The target is a HicB family antitoxin of a type II toxin-antitoxin system from Planctomycetota, and the sequence used may be just one domain of it. Its site spans a set of strands, the adjoining loops and nearby helices, mixing acidic side chains with nonpolar ones.

Target sequence: MSHYHINIFWSEEDGAFVADAPDLESCSALGSTPEGALRELKRAMRAWMAAAKRAKRPVPPARYRPAIYQAG

The binder is a 119-residue nanobody, numbered sequentially along its chain rather than by an antibody scheme.

Starting design: QVQLQESGGGLVQAGGSLRLSCAASGTFGSSIYMGWYRQAPGKQREWVAGITGRGVIMYADFVKGRFTISRDNAKNTVFLQMNSLKPEDTAVYYCNRRDMLNWGEGGPWGKGTQVTVSS

Predicted structure:
Amino acid sequence: MSHYHINIFWSEEDGAFVADAPDLESCSALGSTPEGALRELKRAMRAWMAAAKRAKRPVPPARYRPAIYQAG
Amino acid sequence: QVQLQESGGGLVQAGGSLRLSCAASGTFGSSIYMGWYRQAPGKQREWVAGITGRGVIMYADFVKGRFTISRDNAKNTVFLQMNSLKPEDTAVYYCNRRDMLNWGEGGPWGKGTQVTVSS
Repeated sequence: MSHYHINIFWSEEDGAFVADAPDLESCSALGSTPEGALRELKRAMRAWMAAAKRAKRPVPPARYRPAIYQAG
Repeated sequence: QVQLQESGGGLVQAGGSLRLSCAASGTFGSSIYMGWYRQAPGKQREWVAGITGRGVIMYADFVKGRFTISRDNAKNTVFLQMNSLKPEDTAVYYCNRRDMLNWGEGGPWGKGTQVTVSS
């Protein structure tokens, strides 16, 4: 089971929620709700993993630390 | 430096169809997200549909299967097929390009293409 950090936030410019996995390069999705954005991000993460497998690239570790850990 | 050109808008009766095109001057890389957006008079711009560089397709909830996003990498073009159009779909439609490594910066917006749906 993956332990990747996930950000979900409202993008005023896009008029949508954005979900992002910062440990996975270029792995983001949009949704009309936070739950929808998360659902689409899971699809994007699966596509990311499939592309990495085809390219025989290793999966990056879950290193991202949210600000509450950095400040504390 | 990638330029985007929207086209394909017009006047159509409710229930009709239109196909929008977004021609890009450059190629779509794996980090490049292409999205369709719309803005009705007096309203905020809202997201409609998107496709990632890896081909992940996503839609706003209001689309409800009526619109289909696709792309032609050889022509550097993204399409929005709009079926079962309703008067509430009336808006200027924009495409936009984002580098997912720099999501928060937003790209420049073009002039868009007007879609008008009459009852």

All structures and effects described here come from a structure prediction model, not from measurement, and real binding may differ.

At the start, the nanobody's Tyr33, Trp47, Met58 and Trp103 surround target Leu30. CDR2 lies along the target helix bearing Arg43 and Trp48, while Arg98 in CDR3 meets the target's acidic Glu13 and Asp14. Each variant is built from, and compared with, the best design so far, called the working design.

What does R98S/G106P do in CDR3? Predicted affinity is far lower, and the variant is dropped. Arg98 formed salt bridges with target Glu13 and Asp14, while Gly106 only grazed Glu13. The model cannot place the variant reliably, so its contacts are unknown. Serine lacks arginine's charge and reach, and proline restricts the backbone, so either replacement could be responsible.

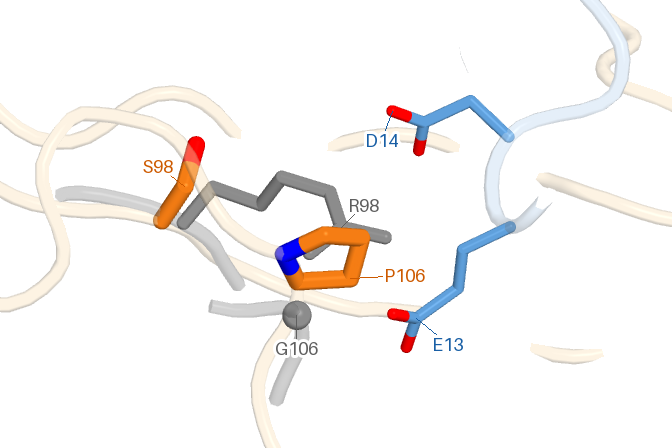
R98S/G106P is overlaid on the earlier pose near target Glu13 and Asp14, with old side chains gray, new ones orange and target residues blue. Each close-up shows one of several predicted models, with close polar atoms joined by dashes; the text goes by what most predictions agree on, which may be fewer bonds.

How does G106Y/G107R, also in CDR3, compare? It is predicted to strengthen binding greatly and becomes the working design. Both glycines brushed target Glu13. Now Tyr106 has no lasting contact and Arg107 only brushes that glutamate, so the contacts do not explain the gain. A positive charge near an acidic patch may help, but this pair alone cannot assign the credit.

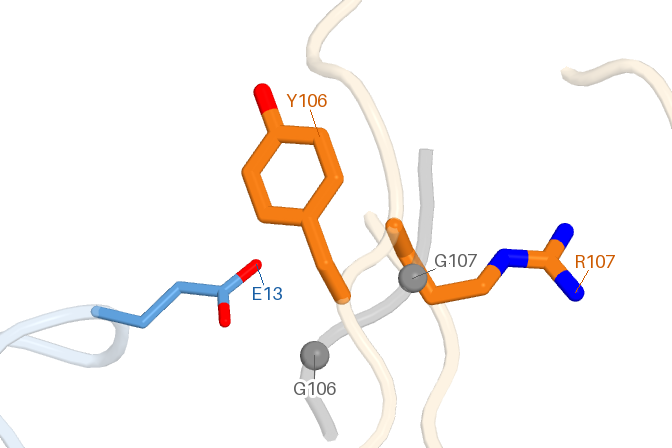
G106Y/G107R is shown beside target Glu13.

What happens with R54I in CDR2? The replacement is predicted to be neutral and is not kept. Arg54 hydrogen-bonded to the backbone of target Glu25 and Ser26 and leaned on Trp48. Ile54 gives up those bonds and rests against target Ala47 and Trp48. Elsewhere, binder Trp103 reaches target Phe9 and binder Trp109 bonds to Glu13, while binder Val56 leaves Arg43. Nonpolar contact seems a fair exchange for the polar bonds.

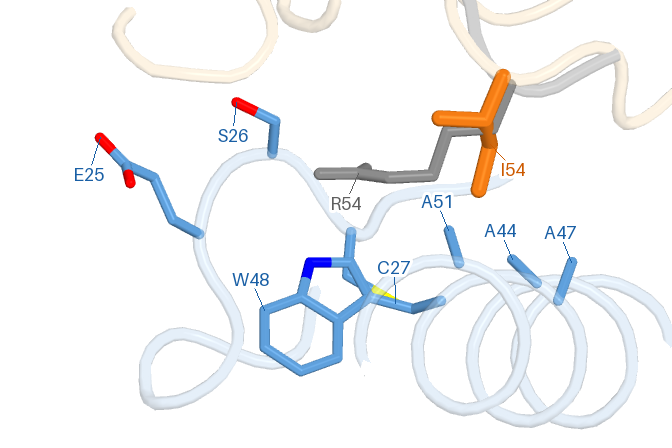
R54I is shown with target Glu25, Ser26, Ala47 and Trp48.

What is the effect of R98P in CDR3? The modelled interface deteriorates severely, and the variant is discarded. Arg98 had been paired with target Glu13 and Asp14, and with proline there no trustworthy pose emerges. Both variants that remove this arginine fare badly, suggesting that its charge anchors the binder, although proline may also distort the base of the loop.

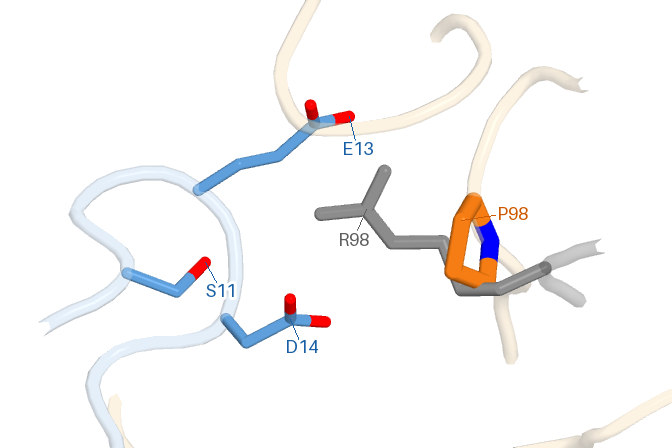
R98P is overlaid on the earlier pose near target Ser11, Glu13 and Asp14.

How does V56D/N96T, spanning CDR2 and CDR3, fare? It is predicted to be strongly deleterious and is set aside. Val56 sat against target Arg43 and Ala44, whereas Asp56 keeps only Ala44 and forms no salt bridge with the arginine. Binder position 96 has no stable target contact either way. A charge on this small nonpolar surface may be costly, but an indirect effect of Thr96 cannot be excluded.

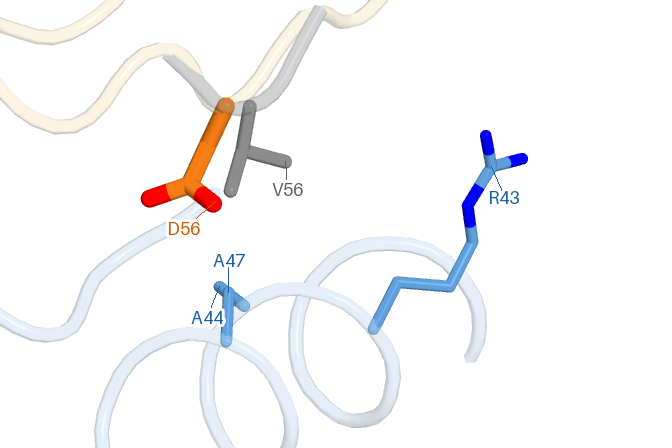
V56D is shown with target Arg43, Ala44 and Ala47.

What follows from Y106G, which restores the starting residue in CDR3? Predicted affinity is higher, and this becomes the working design. Neither tyrosine nor glycine holds a steady target contact here, so the contacts offer no explanation. The design now differs from the start only by G107R, which shows that the arginine delivers the earlier gain without the tyrosine.

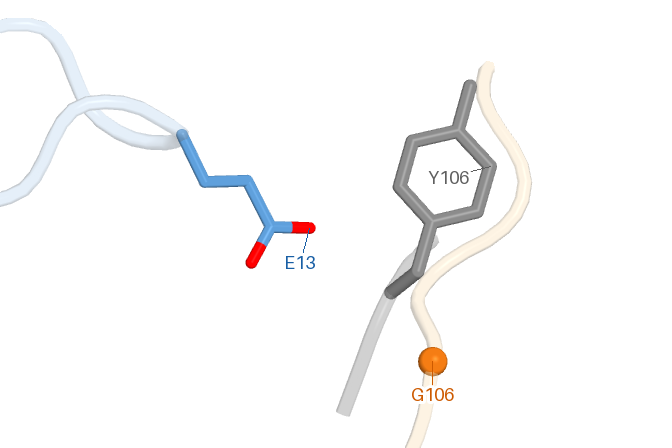
Y106G is shown near target Glu13.

What does Y33F/R54L bring to CDR1 and CDR2? The modelled interface improves, and both replacements enter the working design. Phe33 lies against target Leu30 as tyrosine did, without the hydroxyl. Arg54 had hydrogen-bonded to target Ser26 and touched Ala47 and Trp48, while Leu54 settles against Trp48 and Ala51. Binder Gly106 also gains a backbone hydrogen bond to target Glu13. Both new side chains plausibly suit their nonpolar neighbours, but their shares of the gain cannot be separated.

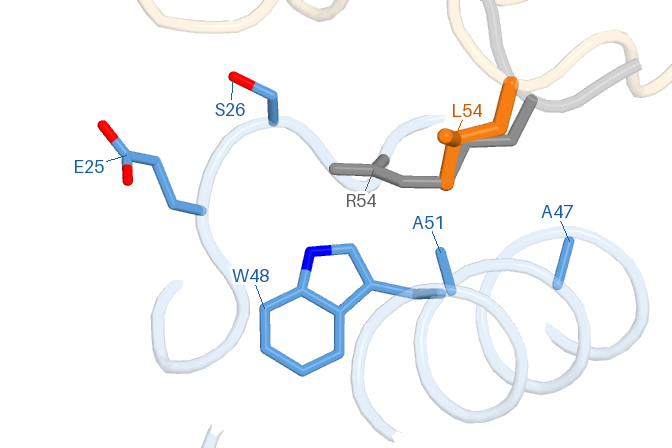
R54L is shown with target Ser26, Ala47, Trp48 and Ala51.

What comes of L101K/E105L in CDR3? Predicted affinity is about the same, so the working design stands. Leu101 skimmed target Glu25 and Ser26, and Lys101 forms a salt bridge with Glu25. Leu105 loses the faint contact that Glu105 had with target Glu12 and Glu13. Meanwhile, target Glu13 loses its salt bridges to binder Arg98 and Arg107 and its hydrogen bond to Gly106. The gain and the losses may cancel.

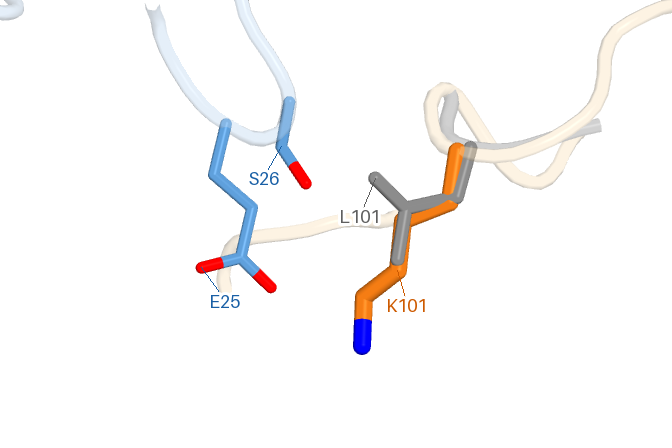
L101K is shown with target Glu25 and Ser26.

And E105D on its own? This is predicted to be neutral and is not adopted. Binder Glu105 hardly reached target Glu12 and Glu13, while the shorter Asp105 lies against Glu13, bringing like charges together. Either the added contact offsets the repulsion or this spot in CDR3 contributes little.

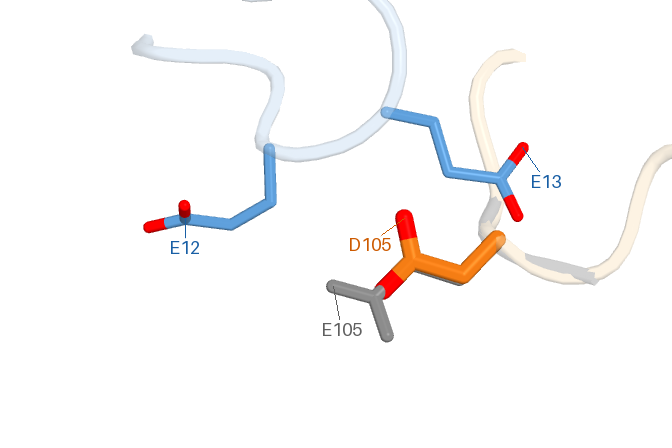
E105D is shown with target Glu12 and Glu13.

How does CDR3 respond to L101Y/R107Q? The pair is predicted to weaken binding sharply and is rejected. Tyr101 gains a hydrogen bond to target Glu25, which leucine only skimmed. In the working design, however, Arg107 forms salt bridges with target Glu13 and Asp14 and a backbone hydrogen bond to Glu13, whereas Gln107 scarcely meets Glu13. Binder Gly106 loses its bond too, and binder Trp103 switches its hydrogen bond from target Ser28 to Asp14. Disturbance around the acidic patch is a plausible cause, though the tyrosine may contribute.

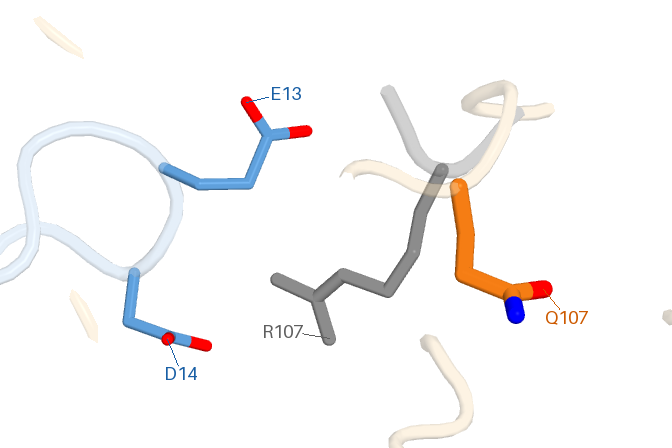
R107Q is shown with target Glu13 and Asp14.

What does G106L do in the same loop? The modelled interface is no better or worse, and glycine stays. Gly106's backbone hydrogen bond to target Glu13 gives way to contact through leucine. Binder Arg98 loses its salt bridge to Glu13, and binder Arg107 loses its bridge to Asp14 and its backbone bond to Glu13. The patch appears to tolerate some reshuffling of its partners.

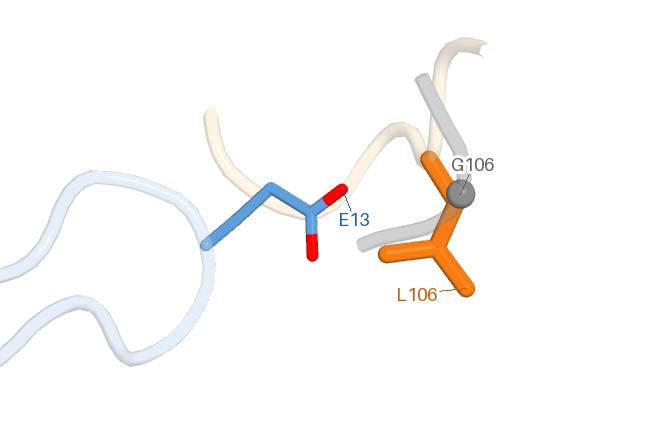
G106L is shown beside target Glu13.

What results from G29L/R107G, in CDR1 and CDR3? Predicted affinity is much lower, and the variant is not carried forward. Binder position 29 has no consistent target contact before or after. Gly107 keeps none of arginine's bonds to target Glu13 and Asp14, and the nanobody adopts a different pose. This fits the earlier benefit of G107R, although Leu29 could also reshape CDR1.

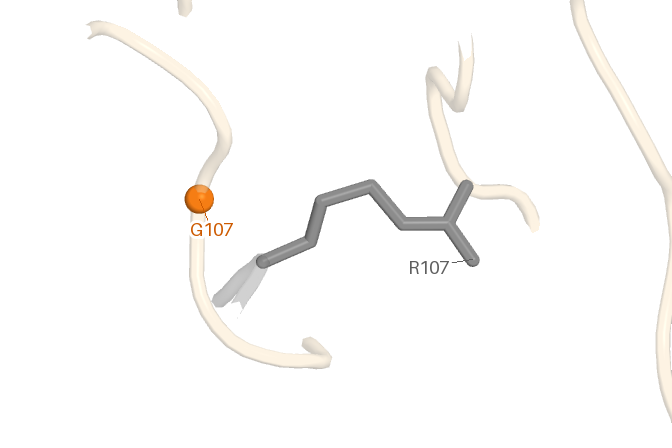
R107G is shown with the old binder overlaid on the new pose, and no target residue is near enough to be drawn.

How does V56F sit in CDR2? It is predicted to be deleterious, so valine remains. Phe56 touches target Arg43 and Ala44 just as Val56 did, but its binder neighbour Ile57 loses a backbone hydrogen bond to Arg43. The larger ring may nudge the loop out of position while reaching no new partner.

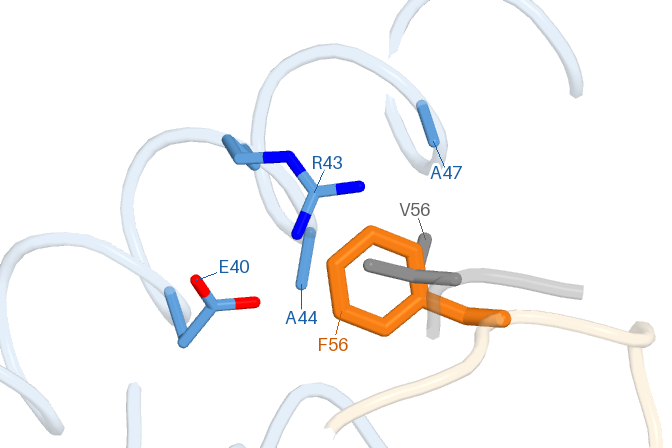
V56F is shown with target Glu40, Arg43, Ala44 and Ala47.

What about F33L/G106R, in CDR1 and CDR3? Predicted affinity hardly moves, and neither replacement is kept. Leu33 takes over phenylalanine's contact with target Leu30, suggesting that a nonpolar side chain there need not be aromatic. Arg106 loses glycine's backbone bond to target Glu13 and only grazes it. Placing a positive charge near an acid does not guarantee a salt bridge.

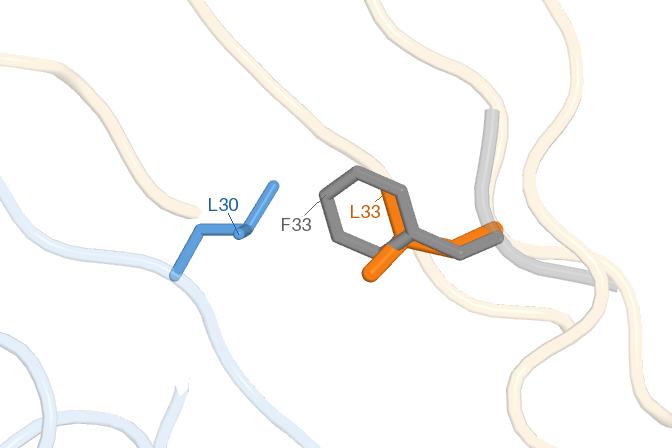
F33L is shown beside target Leu30.

Where does V56M/R107F, in CDR2 and CDR3, lead? The modelled interface deteriorates greatly, and the working design is unchanged. Met56 keeps valine's contacts with target Arg43 and Ala44 and adds Glu40, but binder Leu54 comes away from Trp48 and Ala51. Phe107 exchanges arginine's bonds to target Glu13 and Asp14 for a glancing touch on Glu13, and binder Gly106 loses its hydrogen bond. Both loops are disturbed, so neither replacement can be singled out.

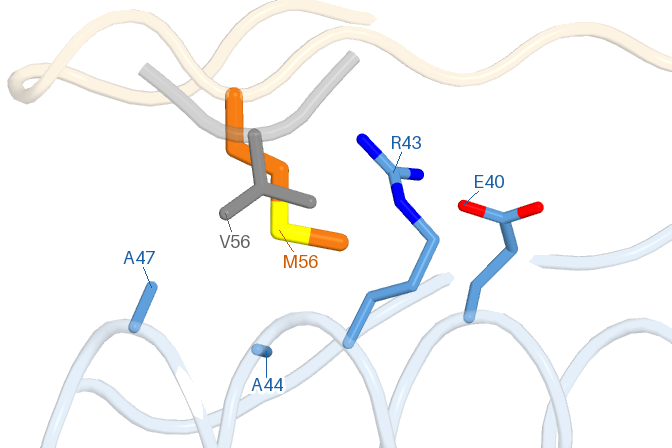
V56M is shown with target Glu40, Arg43, Ala44 and Ala47.

What is the result of E105R/R107N in CDR3? The pair is predicted to be neutral and is not retained. Asn107 only brushes target Glu13, without arginine's salt bridges, and Arg105 loses even glutamate's slight contact with Glu12 and Glu13. Binder Arg98 and Gly106 also lose their bonds to Glu13. The contacts do not explain why so little changes. One possibility is that turning Glu105 into arginine keeps the loop's overall charge attractive to the acidic patch.

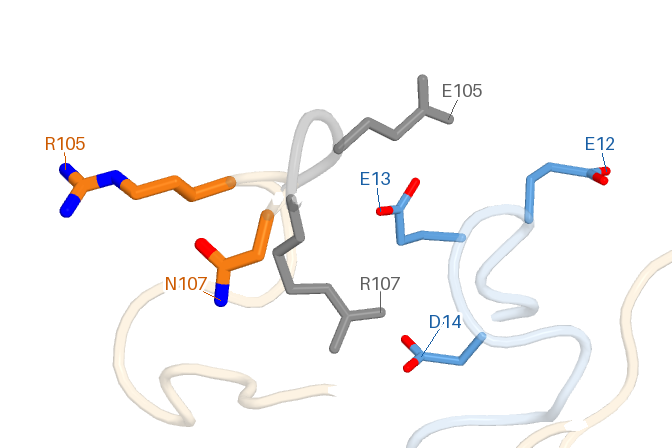
E105R/R107N is shown with target Glu12, Glu13 and Asp14.

How does T52S affect things in CDR2? It is predicted to weaken binding, so threonine stays. Thr52 lightly touched target Ser28, and Ser52 has no steady contact. So faint a contact hardly accounts for the loss, and threonine's branched side chain may instead help to hold the loop's shape.

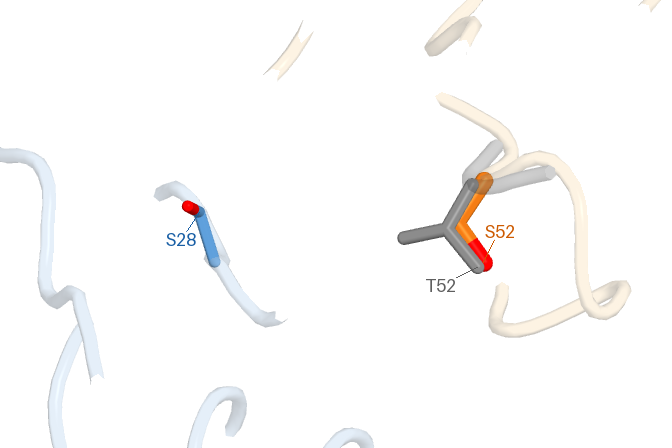
T52S is shown beside target Ser28.

What does S31N/T52R change in CDR1 and CDR2? Predicted affinity is far lower, and the variant is dropped. Asn31 grazes target Ser26, as serine did. Arg52 trades threonine's light touch on target Ser28 for a hydrogen bond to the Ser26 backbone, and binder Asp61 gains a salt bridge with target Arg39. However, binder Leu54 leaves target Ala51, Val56 leaves Arg43, and Trp103 loses its bond to Ser28. The long arginine may displace its neighbours, though it is not tested alone.

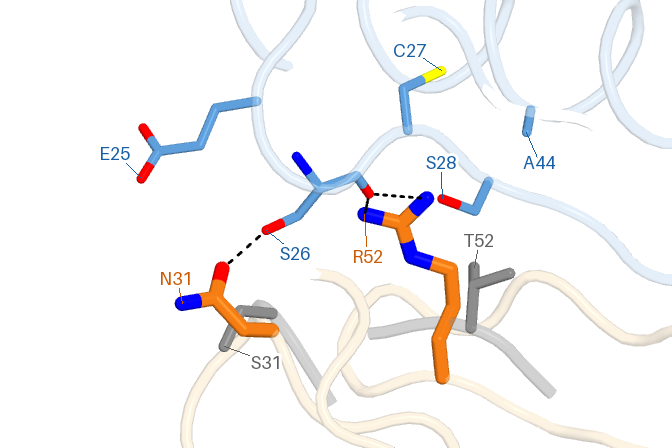
S31N/T52R is shown with target Glu25, Ser26 and Ser28.

How does M100L/G106E play out in CDR3? The modelled interface is about as good as before, and the pair is not adopted. Leu100 covers target Ser26 and Ser28 as methionine did, while Glu106 loses glycine's bond to target Glu13 and makes no lasting contact. Binder Leu101 gains contact with target Glu25, and binder Trp103 loses Phe9 and Ser28. These shifts seem to balance, and the new acid may be tolerated because it does not engage the target.

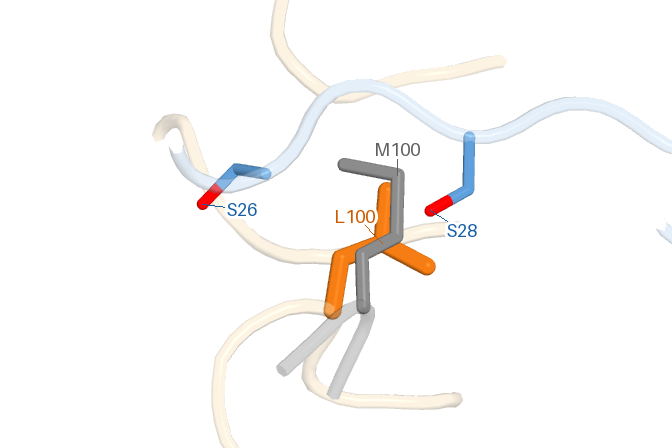
M100L is shown with target Ser26 and Ser28.

The best design overall carries Y33F/R54L/G107R. Its predicted affinity is far higher than that of the start, and its interface is modelled with confidence.

Final design: QVQLQESGGGLVQAGGSLRLSCAASGTFGSSIFMGWYRQAPGKQREWVAGITGLGVIMYADFVKGRFTISRDNAKNTVFLQMNSLKPEDTAVYYCNRRDMLNWGEGRPWGKGTQVTVSS

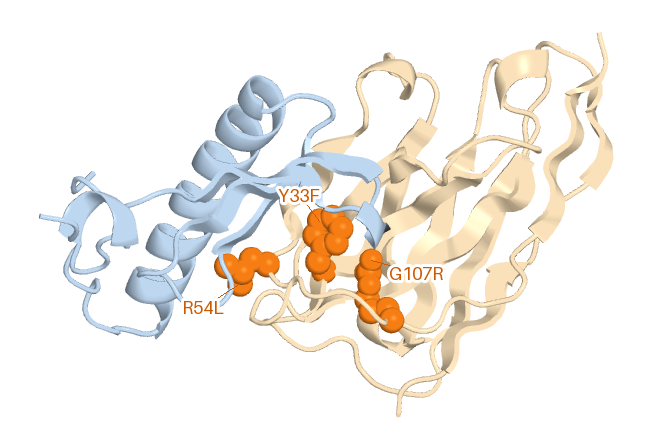
The whole final complex is shown with the target pale blue, the binder pale orange and the side chains that differ from the start as orange spheres.

For this target, the predictions favor positive charge facing its Glu13 and Asp14, supplied by binder Arg98 and Arg107. Removing Arg107 is tolerated only in the variant that also carries E105R. They also favor nonpolar side chains at binder position 33, against target Leu30, and at 54, against target Trp48 and Ala51, although these benefits are only seen together. In CDR2, compact, branched Thr52 and Val56 fare better than the alternatives tried.

Binder Tyr37, Trp47 and Trp103 meet target Asp14 and the neighbouring strands, Ile57 and Met58 reach the helix, and Asp61 bonds to target Ser32. These are never replaced, so their importance is inferred from contacts alone. Binder positions 100, 101, 105 and 106 accept some variation without a predicted gain over the final residues.

The predictions argue against losing Arg98, stripping positive charge from CDR3, putting tyrosine at 106, enlarging Val56 or trimming Thr52. A new hydrogen bond or salt bridge brings no predicted benefit in these variants when it comes at the expense of the contacts around it.